Engineer: The starting design is a 91-residue minibinder against coenzyme PQQ synthesis protein D (PqqD) from Stella.

Target: MYLSDDTRLVARGNPIVHETLDGEAVIINLKSGTYYSLQGVGAVLWQQIVDSTTVAELRRRIADEAALPADTAAAAIDTFVAGLLGEDLALADPVPAGKPAPSTQLPADLTQLLTLQSFTDVQELLALDPVHDVDEVGWPVKAADLPDPATKA

Starting binder: SSIDRLKQAIKDFKEWMKEQKKKGYIDREELRDILLEIRNLFFEARRDNKDSKAGMKEIGEIYPEYRPDFISAIKEYIHFKRKRKREEAAQ

The predicted pose of the binder on its target:
């Protein structure tokens, strides 16, 4: 079994930032410049992980929310969590070994809600987060290494 | 002060965002320029106040309030970009 029921999950801290806005979980990896989105039940499951949860609690939640058989819910959570771990957005204790079995038994709309949507075309904008600059430059800072808003040739 | 300029720029950004939401469009270059200005003001405020406990505390209180606004603006930019793409595909 890829994930045991007792496995604990938490959202990763820096360089991961996240905010839930209007029912959408927005998750950003400031190091990679990747913007992720989860909606609907995917955002609900993410918030549980932000609040620290177990795999058992996630499996129960999706089974109830989507009226799924227990084995279908377990496979859905395994795939969902593997996606988060594969993108370094969450931490698992213990760390799972291997990879989840493919899950093909979900309605298409539920599969979409449980799949991270990712965007890399806003990396330039994400790089403008002030925390990102402090982390990249470190302490102490050389003047020649500082970014300039109006860098000109 | 550099902290005062930072606070004003964030306030102006929030008002600008309200106007962009009303018109349903966010210009990428305008957004980039505003975010860049605020990033530079954070940097200036930190540099000017590196030896000030009160100044660094104040800056540390500003950033957590700014971050949701930063994320929201990028979210709204993506939202309007996707909406426009769907409208073009539907003709």
């Amino acid at each position: 079994m890829y994930l045991s029921d007792d496995t604990r999950l938490v959202a990763r801290g820096n360089p991961i930032v996240h905010e839930t806005l209007d029912g959408e979980a927005v998750i950003i990896n400031l190091k990679s410049g990747t913007y992720y989105s989860l909606q609907g039940v995917g955002a609900v499951l993410w918030q549980q992980i932000v609040d620290s949860t177990t795999v058992a609690e996630l499996r129960r939640r999706i089974a109830d929310e989507a009226a799924l058989p227990a084995d279908t819910a377990a496979a859905a959570i395994d795939t969902f969590v593997a996606g988060l771990l594969g993108e370094d957005l969450a931490l698992a204790d213990p760390v799972p070994a291997g990879k989840p079995a493919p899950s093909t038994q979900l309605p298409a709309d539920l599969t979409q809600l449980l799949t991270l949507q990712s965007f890399t075309d806003v990396q330039e904008l994400l790089a403008l987060d002030p925390v990102h600059d402090v982390d990249e430059v470190g302490w102490p800072v050389k003047a020649a290494d500082l970014p300039d808003p109006a860098t000109k040739a | 002060s550099s902290i005062d300029r930072l606070k004003q720029a964030i306030k102006d950004f929030k008002e600008w965002m309200k106007e962009q939401k009303k018109k349903g469009y966010i210009d990428r270059e305008e957004l980039r320029d505003i975010l860049l200005e605020i990033r530079n003001l954070f940097f200036e405020a930190r540099r000017d106040n590196k030896d000030s406990k009160a100044g660094m505390k104040e800056i540390g209180e500003i950033y957590p309030e700014y971050r949701p606004d930063f994320i929201s603006a990028i979210k709204e930019y993506i939202h309007f970009k996707r909406k426009r793409k769907r409208e073009e595909a539907a003709q």

How does it sit?

Analyst: All structures and binding effects here are computed, not measured. The binder's second and third helices meet the target's stretch from Asp121 to Val131. Binder Leu35, Leu36, Phe70, Ile74 and Tyr77 gather around target Leu125, Leu126 and Leu128, while the third helix also reaches the target's strands. Each candidate is compared with the reference, the best design so far.

Engineer: What do the binder mutations leucine 36 to tyrosine and arginine 39 to valine do?

Analyst: Predicted affinity decreases sharply. Both original residues touch target Leu128, and the arginine forms a salt bridge with target Asp133. The candidate cannot be placed reliably, so its contacts offer no explanation.

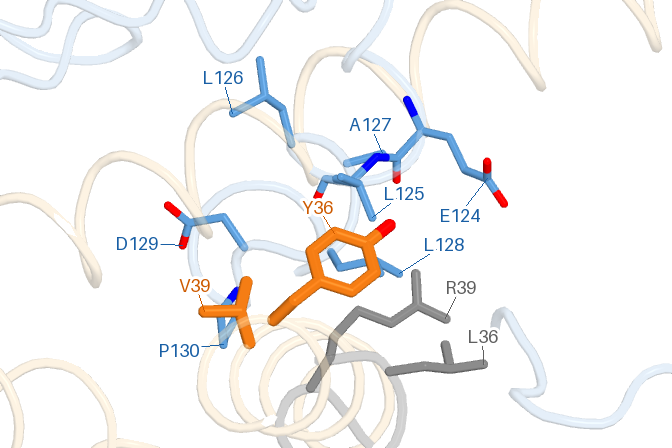
Leucine 36 to tyrosine and arginine 39 to valine, overlaid on the reference pose near target Leu128, with old side chains gray, new ones orange and target residues blue. Here and below, any dashes link polar atoms that lie close in one sampled model; the description keeps to bonds found in a majority of the models.

Engineer: And proline 68 to asparagine with isoleucine 78 to glutamate?

Analyst: Predicted affinity increases, making this the reference. The binder shifts, and position 68 leaves target Glu19. Binder Glu78 keeps target Tyr35 and Val122, loses Phe119 and sits near the similarly charged Asp121. These contacts hardly explain the gain. Removing a proline may relieve the helix, but neither mutation is tested alone.

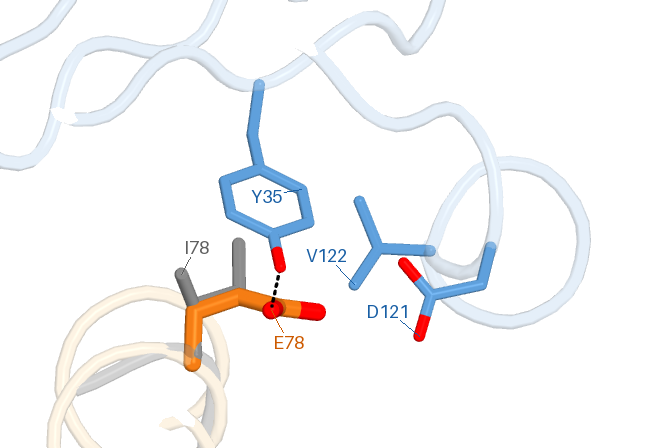
Isoleucine 78 to glutamate beside target Tyr35, Asp121 and Val122, with the old binder overlaid on the new pose.

Engineer: What about leucine 35 to phenylalanine and lysine 75 to valine?

Analyst: The pair decreases predicted affinity. Binder Phe35 adds target Leu125 to its Leu128 contact. However, binder Lys75 pairs with target Glu19 and lies along Val26 and Ile28, whereas valine reaches only Val26. The lost charge and reach may both matter.

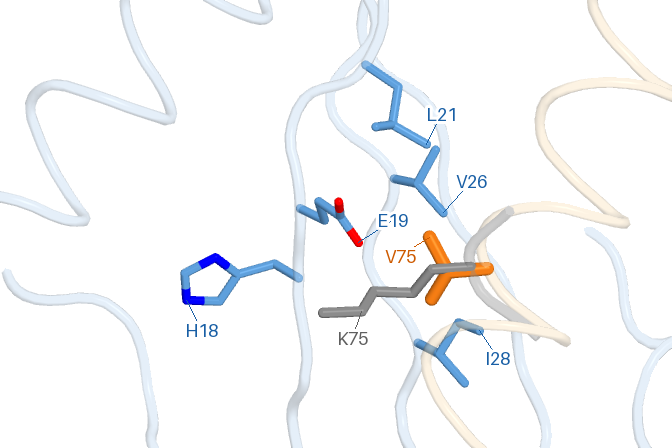
Lysine 75 to valine near target Glu19, Val26 and Ile28.

Engineer: How about arginine 28 to lysine with glutamate 78 to arginine?

Analyst: Predicted affinity is essentially unchanged, so the reference stays. In a shifted pose, binder Arg78 turns the like-charge encounter with target Asp121 into a salt bridge. Binder Lys28 still pairs with target Glu124, but loses Leu125 and the hydrogen bond to Asp121's backbone. The effects may cancel.

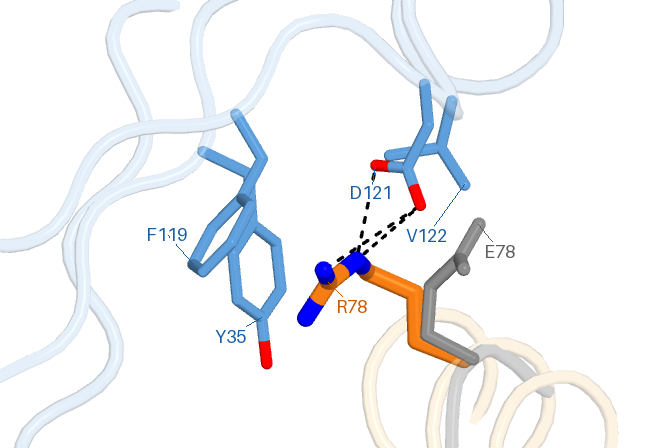
Glutamate 78 to arginine near target Phe119 and Asp121, with the old binder overlaid on the new pose.

Engineer: What follows from arginine 39 to leucine and isoleucine 71 to leucine?

Analyst: A large decrease in predicted affinity. Binder Leu39 retains target Leu128 and Pro130, while binder Leu71 keeps target Leu30 but loses Val17. A hydrogen bond from binder His79 to target Asp22 also disappears. Such modest changes only partly explain the drop.

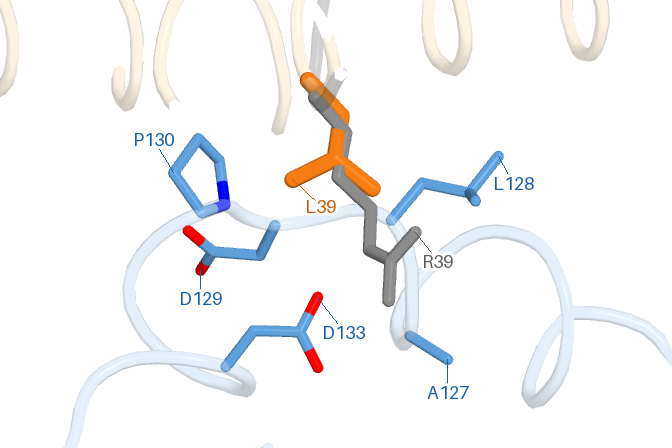
Arginine 39 to leucine beside target Leu128, Pro130 and Asp133.

Engineer: And arginine 39 to isoleucine with phenylalanine 42 to tyrosine?

Analyst: Predicted affinity decreases steeply. In the reference, these positions cover target Leu128, Pro130 and Trp139, but the candidate has no dependable pose. Valine, leucine and isoleucine at 39 all accompany large losses, suggesting that arginine's length or charge matters, though each comes with another mutation.

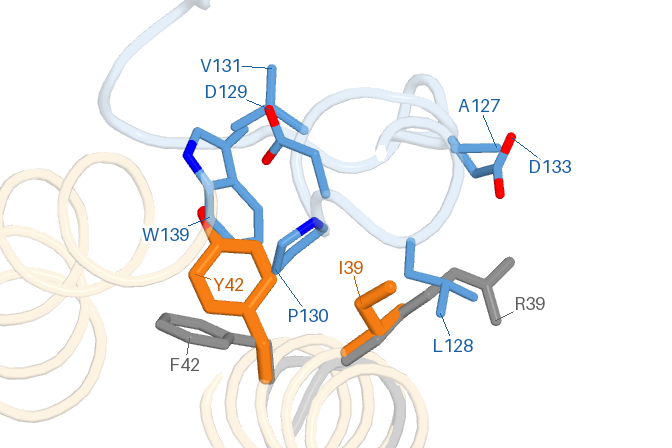
Arginine 39 to isoleucine and phenylalanine 42 to tyrosine, overlaid on the reference pose near target Leu128, Pro130 and Trp139.

Engineer: How does proline 64 to aspartate fare with tyrosine 77 to arginine?

Analyst: It greatly decreases predicted affinity. Binder position 64 lets go of target Leu146, and the pose moves. Binder Arg77 gains a salt bridge to target Asp121 but gives up the ring's contacts with Val122 and Leu125. A charge pair may be poor compensation for that nonpolar cover.

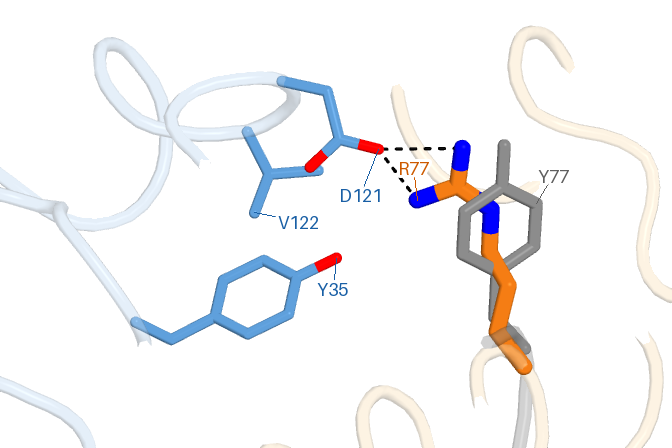
Tyrosine 77 to arginine near target Asp121 and Val122, with the old binder overlaid on the new pose.

Engineer: What about phenylalanine 42 to tyrosine with methionine 56 to leucine?

Analyst: Predicted affinity holds about level, and neither mutation is kept. Binder Tyr42 stays on target Pro130 but loses Trp139, and binder position 56 loses target Pro140. Those outlying contacts seem dispensable, which also points toward isoleucine 39 as the trouble in the earlier pairing.

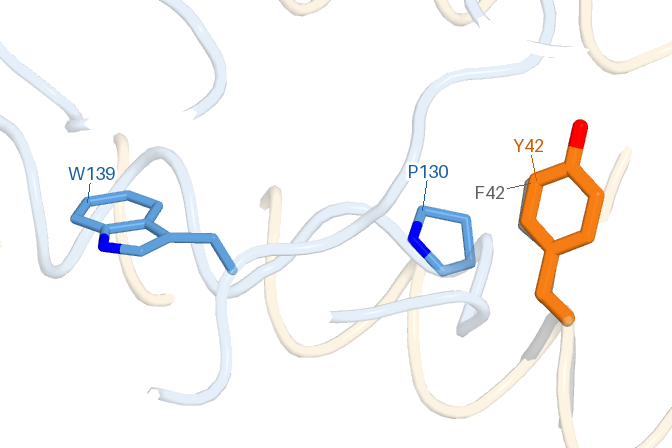
Phenylalanine 42 to tyrosine beside target Pro130 and Trp139.

Engineer: And arginine 67 to histidine with glutamate 78 to isoleucine?

Analyst: This candidate increases predicted affinity and becomes the reference. Binder His67 replaces a salt bridge to target Asp129 with a hydrogen bond. The restored binder Ile78 removes the negative charge near target Asp121 and touches Val26 and Ile28 as well as Tyr35 and Val122. That largely nonpolar patch plausibly suits isoleucine, although the credit cannot be divided.

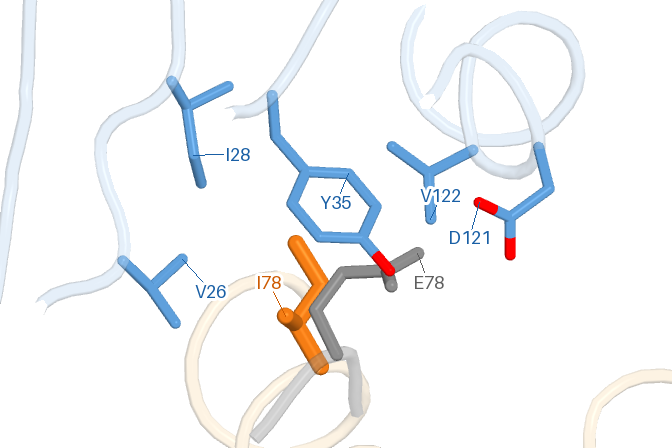
Glutamate 78 to isoleucine among target Val26, Ile28, Tyr35, Asp121 and Val122.

Engineer: What happens with leucine 36 to phenylalanine and arginine 82 to tyrosine?

Analyst: Predicted affinity decreases. Binder position 36 touches target Leu128 either way. Binder Tyr82 remains against target Phe119 but cannot reproduce arginine's salt bridge to Glu24, a possible source of the loss.

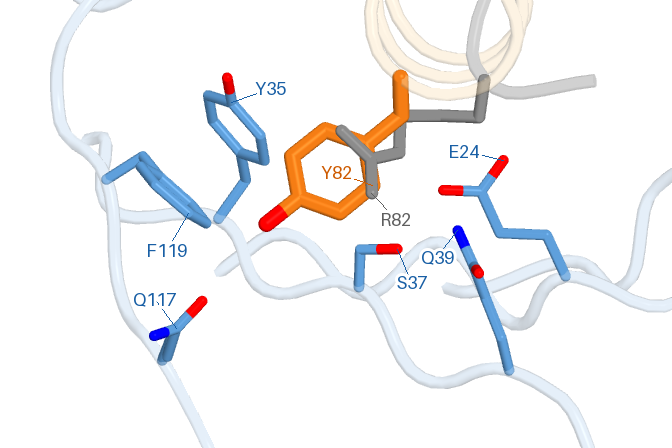
Arginine 82 to tyrosine near target Glu24 and Phe119.

Engineer: How about leucine 31 to arginine and phenylalanine 70 to methionine?

Analyst: There is a large decrease in predicted affinity. Binder Phe70 spans target Leu126, Leu128 and Asp129, while methionine keeps only Asp129. Binder Arg31 meets target Leu125 more fully than leucine does, but binder Arg28 loses its salt bridge to target Glu124. Uncovering the leucines probably contributes.

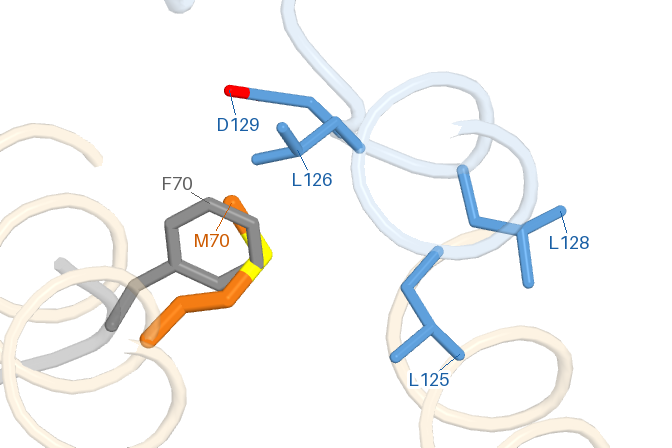
Phenylalanine 70 to methionine beside target Leu126, Leu128 and Asp129.

Engineer: And leucine 36 to methionine with phenylalanine 42 to isoleucine?

Analyst: Predicted affinity barely moves, and the reference stands. Binder Met36 preserves the contact with target Leu128, and binder Ile42 keeps target Pro130 while adding Trp139. Both positions appear to accept some other nonpolar shapes.

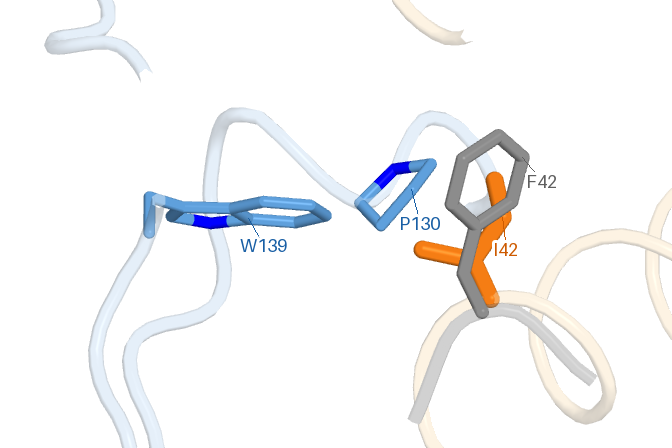
Phenylalanine 42 to isoleucine beside target Pro130 and Trp139.

Engineer: What do tyrosine 66 to methionine and arginine 82 to valine do?

Analyst: They decrease predicted affinity sharply. Binder Met66 still meets target Pro130. Binder Val82 touches target Glu24 and Ser37, but the salt bridge and the Phe119 contact are gone, and binder Phe70 slips off target Leu126. This again suggests a role for a long, positive side chain at 82.

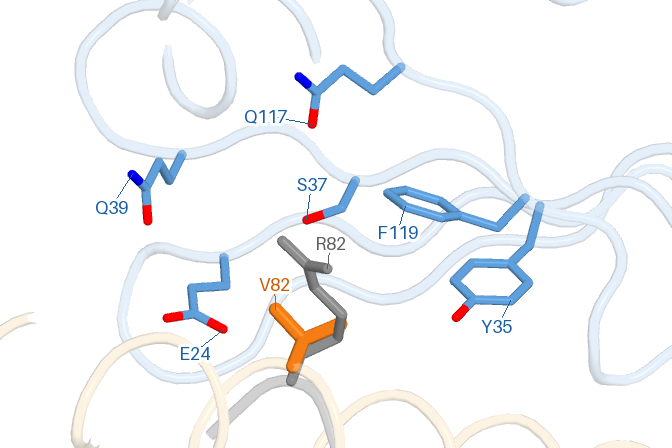
Arginine 82 to valine near target Glu24, Ser37 and Phe119.

Engineer: What about leucine 35 to lysine with tyrosine 77 to phenylalanine?

Analyst: Predicted affinity decreases greatly. Binder Lys35 keeps target Leu128, reaches Asp129 and hydrogen-bonds to Leu125's backbone, while binder Phe77 keeps target Val122 but loses Leu125. The binder repositions, taking its Phe42 and Tyr63 off target Pro130. A charge among the leucines may be disruptive, though the missing hydroxyl could matter too.

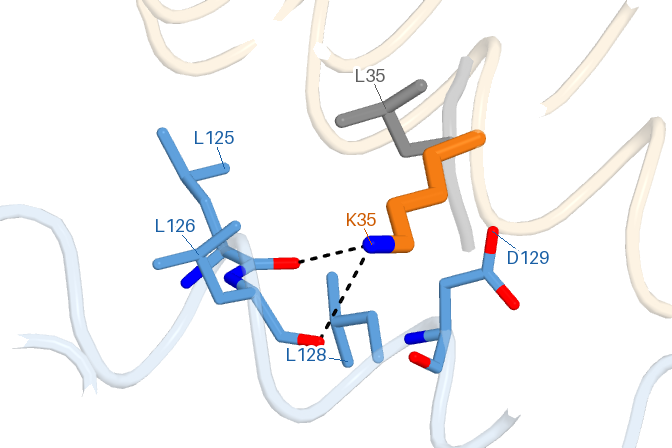
Leucine 35 to lysine near target Leu125, Leu128 and Asp129.

Engineer: And leucine 35 to phenylalanine with lysine 83 to glutamine?

Analyst: The result is a decrease in predicted affinity. Binder Phe35 again adds target Leu125, but binder Leu36 loses target Leu128. Binder position 83 gives up only a glancing contact with target Asp22. Both candidates carrying Phe35 lose ground, so the ring may be too bulky there.

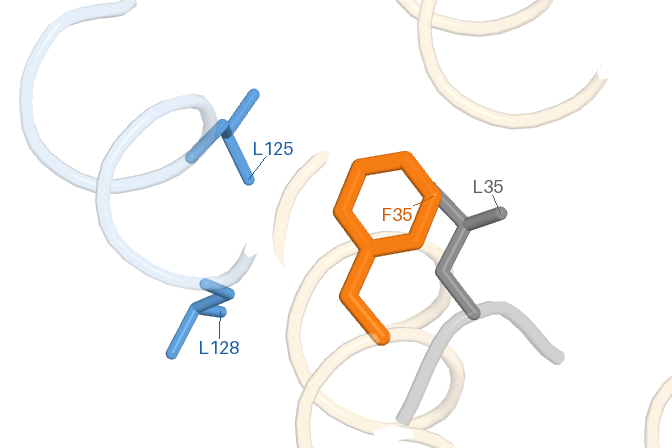
Leucine 35 to phenylalanine beside target Leu125 and Leu128.

Engineer: How do arginine 28 to lysine and phenylalanine 70 to tryptophan fare?

Analyst: Together they decrease predicted affinity. Binder Lys28 keeps the hydrogen bond to target Asp121's backbone but here lacks the Glu124 salt bridge. Binder Trp70 retains target Leu126 and Asp129 while trading Leu128 for Leu30. Either change could be responsible.

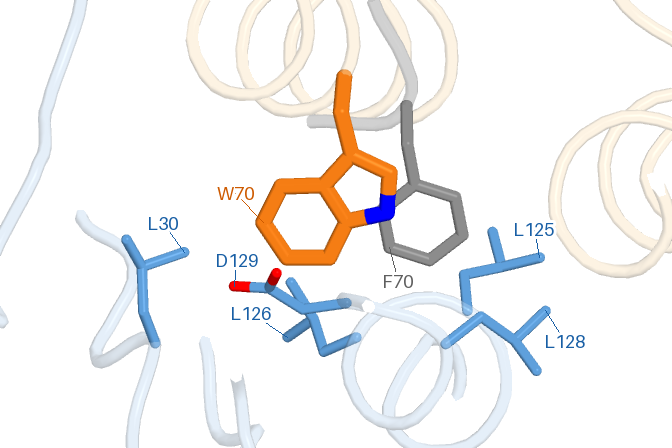
Phenylalanine 70 to tryptophan among target Leu30, Leu126, Leu128 and Asp129.

Engineer: What about phenylalanine 43 to leucine with isoleucine 78 to glutamate?

Analyst: Predicted affinity decreases. Binder position 43 moves from grazing target Trp139 to touching Asp133. Binder Glu78 loses target Val26 and Ile28 and brings negative charge back near Asp121. That probably costs something, although the same mutation accompanies a gain earlier, where removing the proline may outweigh it.

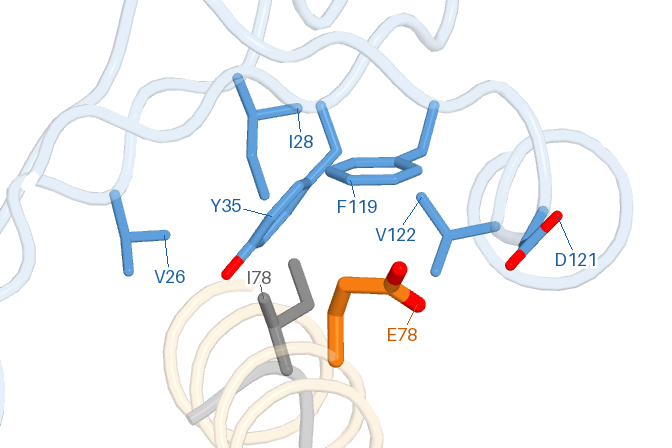
Isoleucine 78 to glutamate among target Val26, Ile28, Tyr35, Asp121 and Val122.

Engineer: Which design is best overall?

Analyst: The one carrying proline 68 to asparagine and arginine 67 to histidine, with position 78 back at its original isoleucine. Its predicted affinity is far above the starting design's, and its interface is modelled with confidence.

Final binder: SSIDRLKQAIKDFKEWMKEQKKKGYIDREELRDILLEIRNLFFEARRDNKDSKAGMKEIGEIYPEYHNDFISAIKEYIHFKRKRKREEAAQ

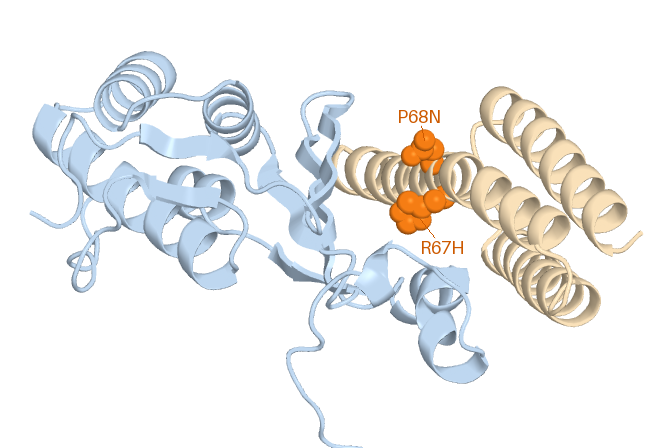
The whole final complex, with the target pale blue, the binder pale orange and the changed binder side chains, His67 and Asn68, as orange spheres.

Engineer: What does this target want from a binder?

Analyst: The predictions favor a nonpolar core around target Val122, Leu125, Leu126 and Leu128, supplied by binder Leu35, Leu36, Phe70, Ile74 and Tyr77, with Ile78 extending it onto the target's strands. Around that core they favor long, positive side chains: binder Arg28 at target Glu124, binder Arg39 along target Leu128, binder Lys75 near target Glu19 and binder Arg82 at target Glu24. Binder Tyr63 and His67 provide hydrogen bonds to target Asp129, and binder position 68 seems better without proline. Positions 36 and 42 allow some variety.

Because the mutations come in pairs, these preferences are inferences. On the binder, the predictions argue against charge or a ring at 35, short aliphatic side chains at 39 or 75, replacing the rings at 70 and 77, and removing the positive charge at 82. They also suggest that a new salt bridge is a poor trade for the contacts that cover the target's leucines.